# Substitutions in a nanobody modelled against a YafQ family toxin

A helix-borne methionine lay among the nonpolar side chains of the site studied on the target, a YafQ family toxin of a type II toxin-antitoxin system from Pseudomonas aeruginosa. All structures and binding outcomes described here came from computation, and none from experiment.

Target sequence: MNREAVLHEQFKRELHNEKQAGRDLTKLKQAMQILSQGGVLPFEYCDGPLVSGQGSHTCVVGIGLHLIYKVDVEMGWVVFARLGSSSIFE

Starting nanobody sequence: QVQLVESGGGLVQPRGSLRLSCAASGFTSSDNVISWYRQAPGKEREMVSTIFVYLGITNYSDSVKGRFTISRDNAKNTVYLHMNSLKPEDTAVYYCNANDQRPGPWGQGTQVTVSS

Predicted starting complex, target first:
């Protein structure tokens, strides 16, 4: 059950920054693949709900690298919202 | 906003193959998500395949998985849909769209007809 993937503008900027820094994005790519296919992330991603973000989730996609995403079940979307260090939670 | 043009449709026999092209004009972000959709007469438009252009992540609907392959040519800003093992139920107008254009504006699409 595929979801339509939407990249938030801030996510695009943060992804660009992480790539310029030479970050290993292998786990990020795997996570995005799984989520876009309608899947659930494996345990090792430490996936969980963002406390005050209704329907938003956070997971670990690298050493010190976090992804925030949201699944809109009604619309069948997955929105990739933020990518970066723990500072994205502040 | 990305301008996208579909091409490559045609009449083909069952179990045949076609390659559709989705050419971007103007500028595109390397992080764009390009999706192929199709609409058969009397049916709703449905998503067929998706590619994250920069990251190279690909997805397929269950109806085409194993038969269709989406790919890109970075040099030409073109996304392809390689369709193999075509069936009459694949007959539809095929459209491509970017992640920032949901839903539409749609182009004219490209007609794929699989004869029986």
């Amino acid at each position: 059950m595929n979801r339509e993937a939407v990249l938030h503008e801030q996510f695009k900027r943060e992804l660009h920054n992480e790539k310029q820094a030479g970050r290993d994005l292998t786990k990020l790519k795997q996570a995005m693949q799984i989520l876009s296919q309608g899947g659930v992330l494996p345990f090792e991603y430490c996936d969980g709900p963002l406390v005050s973000g209704q329907g938003s989730h956070t997971c670990v996609v690298g050493i010190g690298l976090h992804l925030i995403y949201k699944v809109d079940v009604e619309m069948g979307w997955v929105v990739f919202a933020r990518l970066g260090s723990s500072s994205i939670f502040e | 906003q990305v301008q996208l043009v579909e091409s490559g449709g045609g009449l083909v026999q069952p179990r045949g193959s076609l390659r559709l092209s989705c050419a971007a004009s103007g500028f595109t972000s390397s992080d764009n998500v390009i999706s192929w959709y199709r609409q058969a007469p009397g049916k709703e438009r449905e998503m067929v395949s998706t590619i994250f252009v920069y990251l190279g992540i690909t997805n397929y609907s269950d109806s085409v998985k194993g038969r269709f392959t989406i790919s890109r040519d970075n040099a030409k800003n073109t996304v392809y849909l390689h369709m193999n093992s075509l069936k009459p139920e694949d007959t539809a107008v095929y459209y491509c769209n970017a992640n920032d254009q949901r839903p539409g504006p749609w182009g004219q699409g490209t007609q794929v007809t699989v004869s029986s």

Numbering is sequential along each chain, not by an antibody scheme. A script chose the substitutions, all in the nanobody, and applied them to the best design so far, called the working design.

## Trial 1: Tyr54 to His, Asn59 to Asp, Asp100 to Glu

In the binder's CDR2 loop, Tyr54 rested against target Lys19, and Asn59 hydrogen-bonded to target Gln33 and Gln37. In CDR3, Asp100 formed a salt bridge with target Lys12, close to target Glu9. Together, the substitutions were predicted to be harmful. The variant could not be placed reliably, so the cause remained unresolved.

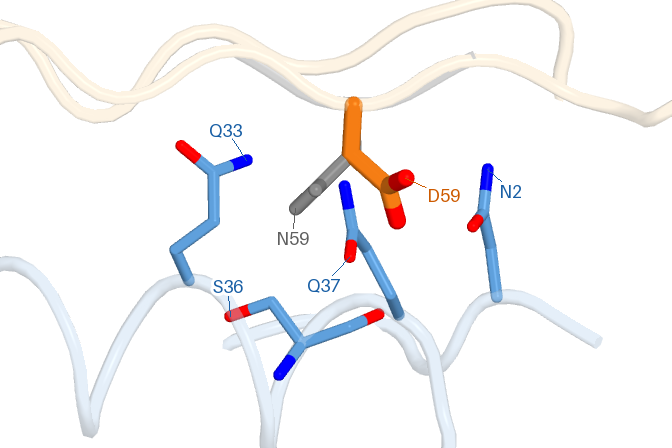
Binder Asn59 to Asp near target Gln33 and Gln37, with the old side chain gray, the new one orange and target residues blue. The close-ups each come from a single predicted structure, whose polar contacts are dashed; the description keeps to bonds found in a majority of the models.

## Trial 2: Phe52 to Pro

Phe52 of CDR2 covered a largely nonpolar patch formed by target Ala5, Leu7, Met32, Ser36 and Phe80. With proline there, predicted binding was reduced. No dependable complex emerged, but proline probably could not cover the same surface and may have distorted the backbone.

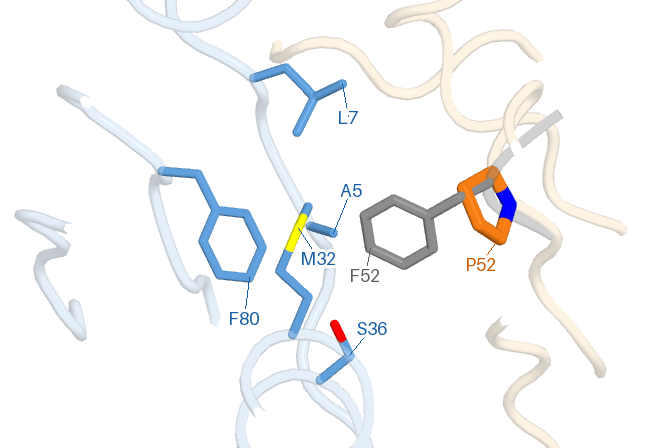
Binder Phe52 to Pro beside target Ala5, Leu7, Met32 and Phe80.

## Trial 3: Pro103 to Arg

Pro103 of CDR3 had no persistent contact with the target. Arginine brought a large predicted gain and entered the working design.

Arg103 found no lasting partner either, so direct contacts did not explain the result. Elsewhere, binder Asp100 no longer sat near the like-charged target Glu9, and binder Asn59 lost its hydrogen bond to target Gln33. Removing proline may have let the loop settle with less repulsion.

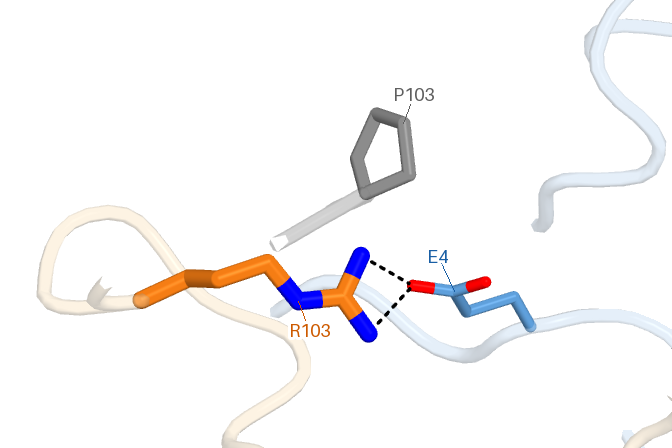
Binder Pro103 to Arg, shown with target Glu4.

## Trial 4: Tyr54 to Asp, Leu55 to Asp

Tyr54 now lay along target Leu15, His16 and Lys19, with a hydrogen bond to His16 and a backbone hydrogen bond to Lys19. Its neighbor Leu55 touched target Leu15, Lys29 and Met32. The modelled interaction got much weaker, and the variant had no reliable placement. Despite the nearby target lysines, short charged side chains were probably poor substitutes against this nonpolar surface.

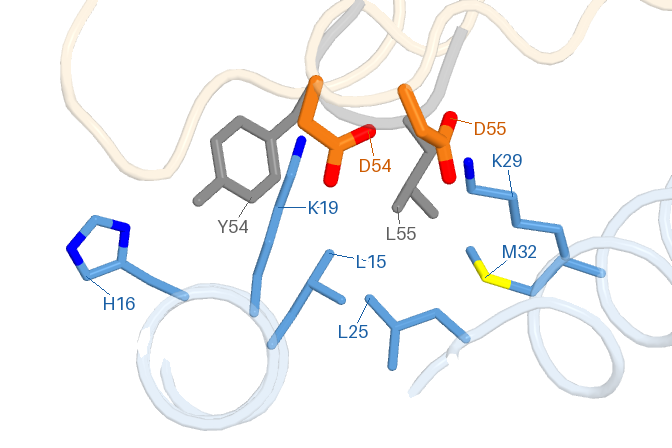
Binder Tyr54 to Asp and Leu55 to Asp near target Leu15, Lys19, Lys29 and Met32.

## Trial 5: Leu55 to Phe, Arg103 to Lys

Leu55 sat among target Leu15, Lys29 and Met32, while Arg103 had no regular partner. This pair of substitutions was expected to reduce affinity sharply.

Phe55 reached target Leu25 and Leu28 and made a backbone hydrogen bond to Lys29, but both it and binder Tyr54 lost target Leu15. Binder Asn59 also gave up its hydrogen bond to target Gln37. The larger ring may have displaced CDR2, although the lysine's effect was not separated.

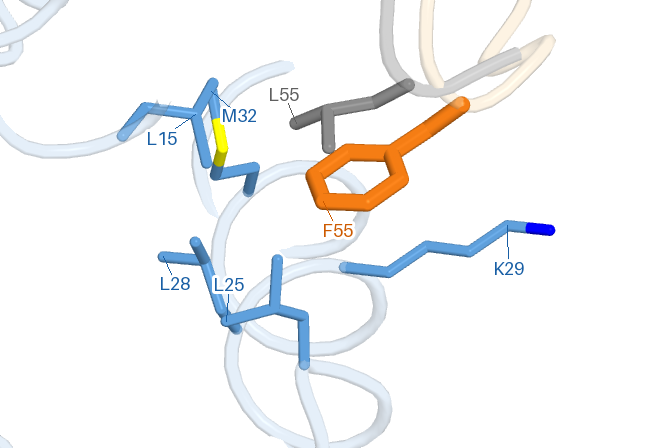
Binder Leu55 to Phe among target Leu15, Leu25, Leu28, Lys29 and Met32.

## Trial 6: Phe52 to Leu, Asp100 to Ser

Phe52 contacted target Ala5, Met32, Ser36 and Phe80, whereas Asp100 only grazed target Val6. A large predicted loss followed. Leu52 retained only target Ala5, while Ser100 met target Glu4 and hydrogen-bonded to the backbone of Ala5. The added polar contacts probably could not offset the lost aromatic packing, though neither substitution was tested alone.

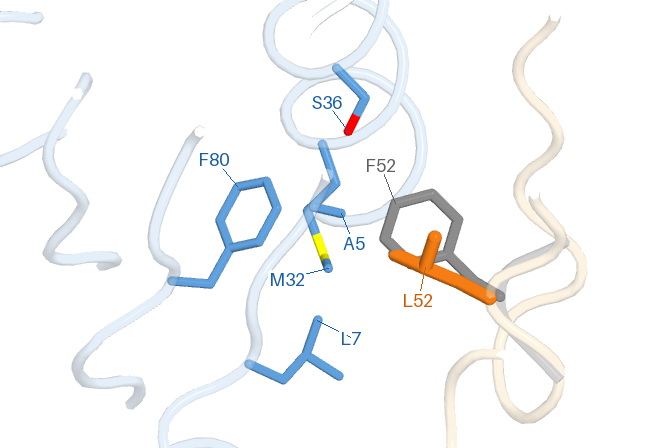
Binder Phe52 to Leu with target Ala5, Met32, Ser36 and Phe80.

## Trial 7: Phe52 to Leu, Leu55 to Tyr

Phe52 and Leu55 both leaned on target Met32, with the former also reaching target Phe80 and the latter target Leu15. Predicted binding was greatly reduced. The complex was too uncertain to interpret, but shrinking one side chain and enlarging the other plausibly spoiled the fit around the methionine.

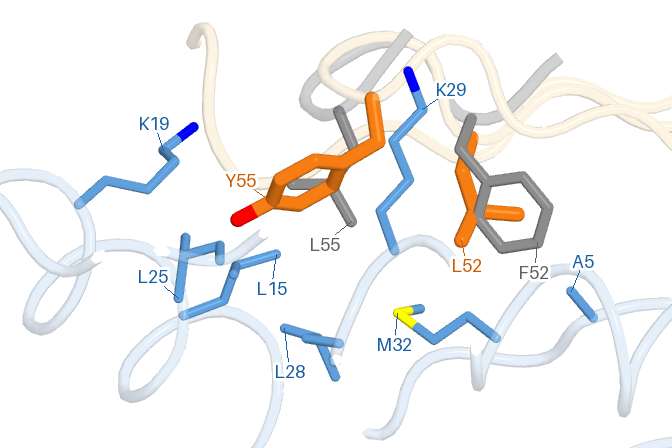
Binder Phe52 to Leu and Leu55 to Tyr near target Ala5, Leu15, Lys29 and Met32.

## Trial 8: Tyr54 to Ile, Ile57 to Leu, Asn99 to Pro

Tyr54 engaged target Leu15, His16 and Lys19, and Ile57 met target Lys29, Met32 and Gln33. Asn99 of CDR3 skimmed the target strand from Glu4 to Leu7. The combination was predicted to be very harmful. Without a trustworthy structure, the loss could not be assigned to any one substitution.

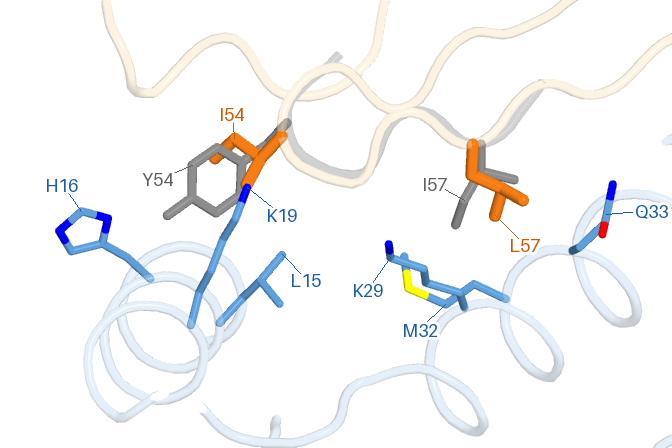
Binder Tyr54 to Ile and Ile57 to Leu near target His16, Lys19, Lys29 and Gln33.

## Trial 9: Asn32 to Ile, Tyr54 to Pro, Arg103 to Ser

Asn32 of CDR1 touched target Leu7, Tyr54 lay on the helix bearing target His16, and Arg103 had no stable contact. The substitutions left the modelled interaction far weaker and its geometry unsettled. Proline removed the tyrosine's ring and hydroxyl, which was one possible cause among several.

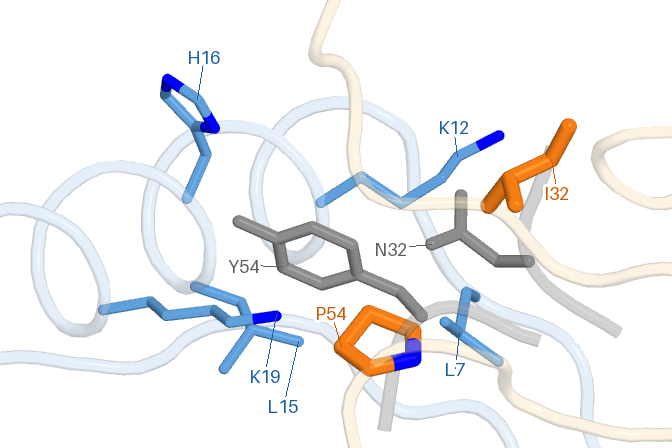
Binder Asn32 to Ile and Tyr54 to Pro with target Leu7, Leu15, His16 and Lys19.

## Trial 10: Asn32 to Arg, Phe52 to Trp, Tyr54 to Trp

Asn32 bordered target Leu7, Phe52 covered the patch around target Met32, and Tyr54 hydrogen-bonded to target His16. Enlarging all three was expected to reduce affinity substantially. No convincing arrangement resulted, perhaps because the added bulk crowded the interface.

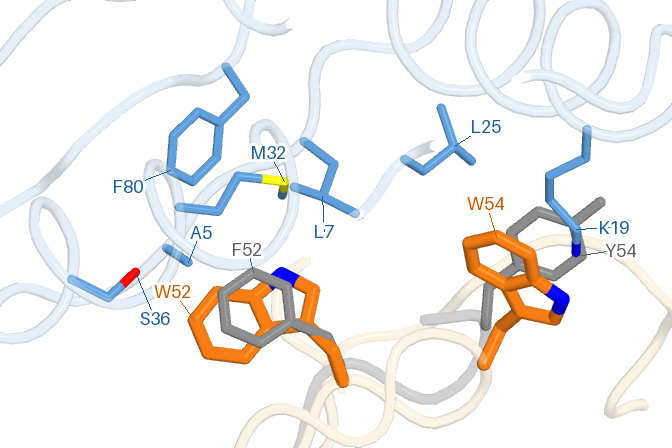
Binder Phe52 to Trp and Tyr54 to Trp near target Ala5, Lys19, Met32 and Phe80.

## Trial 11: Tyr54 to Ile, Gly56 to Asp, Ile57 to Leu

Within CDR2, Tyr54 contacted target Leu15, His16 and Lys19, Gly56 had no consistent partner, and Ile57 touched target Lys29, Met32 and Gln33. The result was a predicted loss.

Ile54 kept target Leu15 and Lys19 but not His16, Leu57 kept only target Gln33, and Asp56 stayed unengaged. Binder Phe52 also lost target Ser36 and Phe80, suggesting that the loop as a whole fitted less closely.

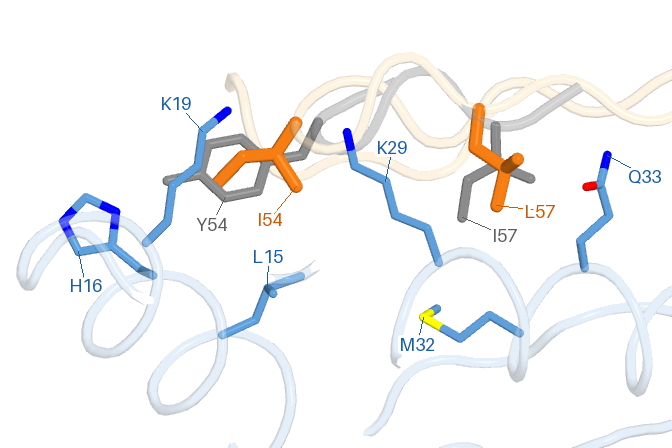
Binder Tyr54 to Ile and Ile57 to Leu beside target Leu15, His16, Met32 and Gln33.

## Trial 12: Gly56 to Asp, Arg102 to Glu

Neither Gly56 nor Arg102 of CDR3 maintained a target contact in the working design. Predicted binding was improved, and both substitutions were carried forward.

Glu102 formed a salt bridge with target Lys12, despite lying near target Glu9, while Asp56 found no stable partner. The bridge was the likelier explanation, but the trial did not isolate it.

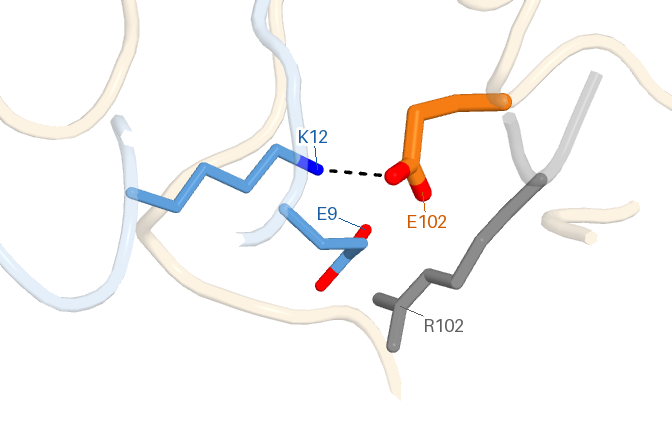
Binder Arg102 to Glu with target Glu9 and Lys12.

## Trial 13: Phe52 to Tyr

Phe52 still rested on target Ala5, Met32, Ser36 and Phe80. Adding a hydroxyl to its ring was predicted to be strongly harmful. The variant's position was uncertain, but the patch probably offered too little room, or no suitable partner, for a buried polar group.

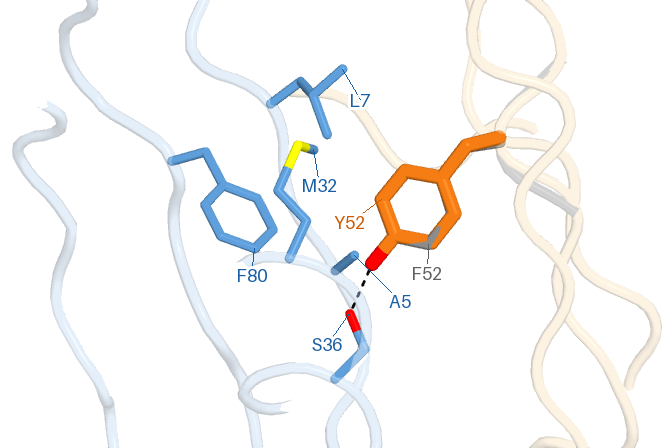
Binder Phe52 to Tyr among target Ala5, Met32, Ser36 and Phe80.

## Trial 14: Phe52 to Ile

The same ring, spanning target Ala5, Met32, Ser36 and Phe80, was exchanged for a branched aliphatic side chain. The modelled interaction got weaker. Ile52 held target Ala5 and Met32 but missed Ser36 and Phe80, and binder Glu102 lost its salt bridge. Nonpolar character apparently did not suffice without phenylalanine's reach and flat shape.

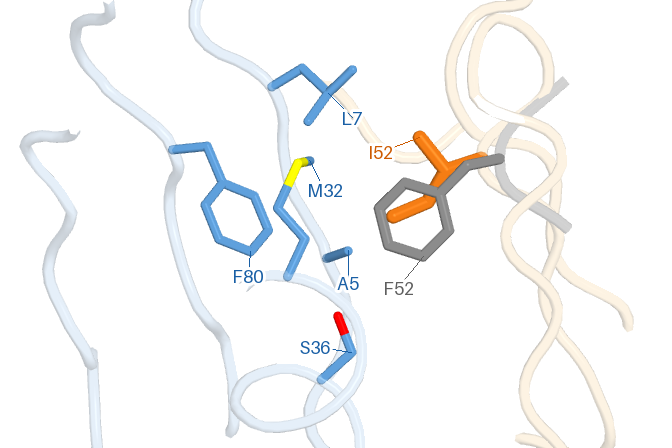
Binder Phe52 to Ile beside target Ala5, Met32, Ser36 and Phe80.

## Trial 15: Asn99 to Pro

Asn99 now lay against target Glu4. On its own, proline was expected to reduce affinity. Pro99 touched the same residue, so the contacts did not account for the difference.

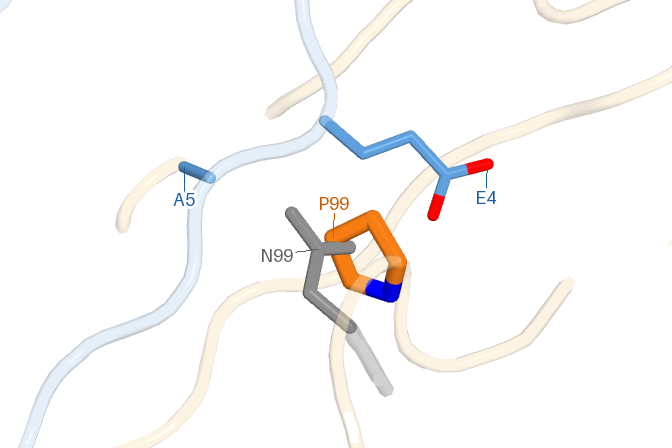
Binder Asn99 to Pro next to target Glu4 and Ala5.

## Trial 16: Ser29 to Ile, Ile57 to Leu, Asn99 to Pro

Ser29 of CDR1 had no sustained contact, Ile57 touched target Lys29 and Gln33, and Asn99 met target Glu4. Together the substitutions gave a predicted gain, and all three joined the working design.

Ile29 stayed unengaged, Leu57 retained target Lys29, and Pro99 retained target Glu4. Binder Asn32 gained a hydrogen bond to target Lys12, and binder Leu55 a backbone hydrogen bond to target Lys29. Binder Phe52 traded target Ser36 for Leu7, and binder Glu102 no longer lay near target Glu9. Because proline alone had been unfavorable, the benefit presumably needed one or both companions, perhaps through small shifts of the loops.

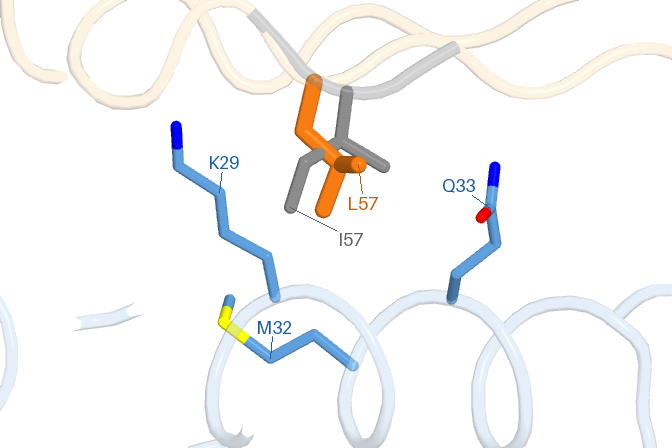
Binder Ile57 to Leu with target Lys29, Met32 and Gln33.

## Trial 17: Leu55 to Tyr, Asn59 to Leu

Leu55 nestled among target Leu15, Lys29 and Met32, and Asn59 hydrogen-bonded to target Gln37. Predicted binding was markedly reduced, and no reliable complex was obtained. Tyrosine may have been too bulky, and a leucine side chain could not supply the amide's hydrogen bond, but their separate effects were unknown.

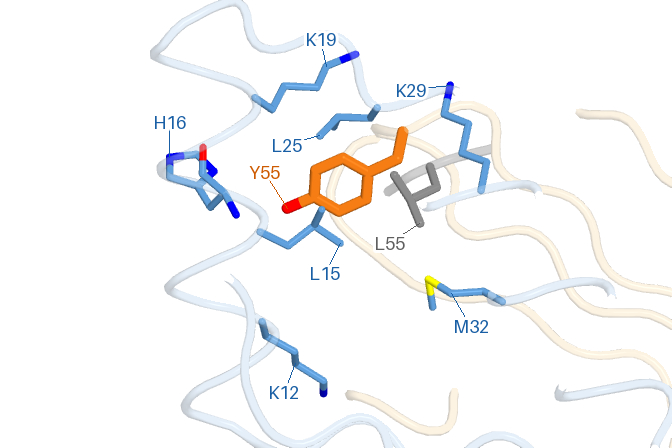
Binder Leu55 to Tyr near target Leu15, Leu25, Lys29 and Met32.

## The final design and the target's preferences

The best design came from trial 16, and its predicted binding was greatly improved over the start. It carried Ser29 to Ile, Gly56 to Asp, Ile57 to Leu, Asn99 to Pro, Arg102 to Glu and Pro103 to Arg, and its interface was modelled with confidence.

Final sequence: QVQLVESGGGLVQPRGSLRLSCAASGFTISDNVISWYRQAPGKEREMVSTIFVYLDLTNYSDSVKGRFTISRDNAKNTVYLHMNSLKPEDTAVYYCNAPDQERGPWGQGTQVTVSS

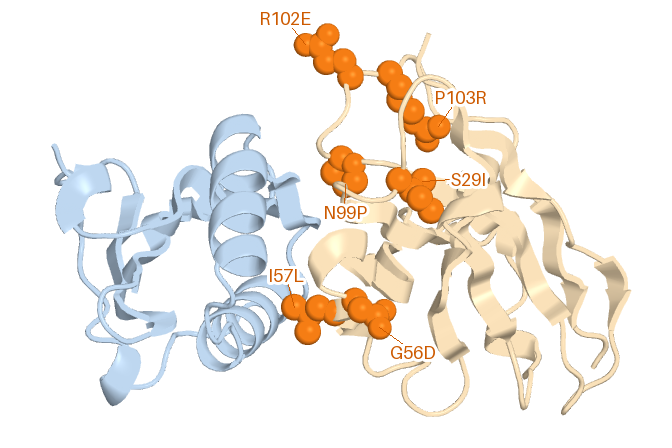
The whole final complex, with the target pale blue, the binder pale orange and side chains that differ from the start as orange spheres.

The predictions favored an interface carried by CDR2 around target Met32. Binder position 52 called for phenylalanine: proline, isoleucine and tyrosine each lowered predicted binding alone, as did combinations containing leucine or tryptophan. Tyrosine was preferred at position 54, lying along the target helix and hydrogen-bonding to His16. Leucine suited position 55, between target Leu15 and Met32, and asparagine suited position 59, facing target Gln37. Those three preferences rested on combined substitutions only.

Around this core, the models favored polar partners for the target's charges. Binder Tyr37 hydrogen-bonded to target Glu4, while target Lys12 received a hydrogen bond from binder Asn32 and a salt bridge, supplied in the final complex by binder Asp100. Arginine in place of proline at binder position 103 gave the largest predicted gain without a lasting contact, suggesting that loop shape also mattered. The predictions argued against resizing Phe52 or making it polar and, less directly, against replacing Tyr54, placing acids at positions 54 and 55, or putting an aromatic ring at position 55.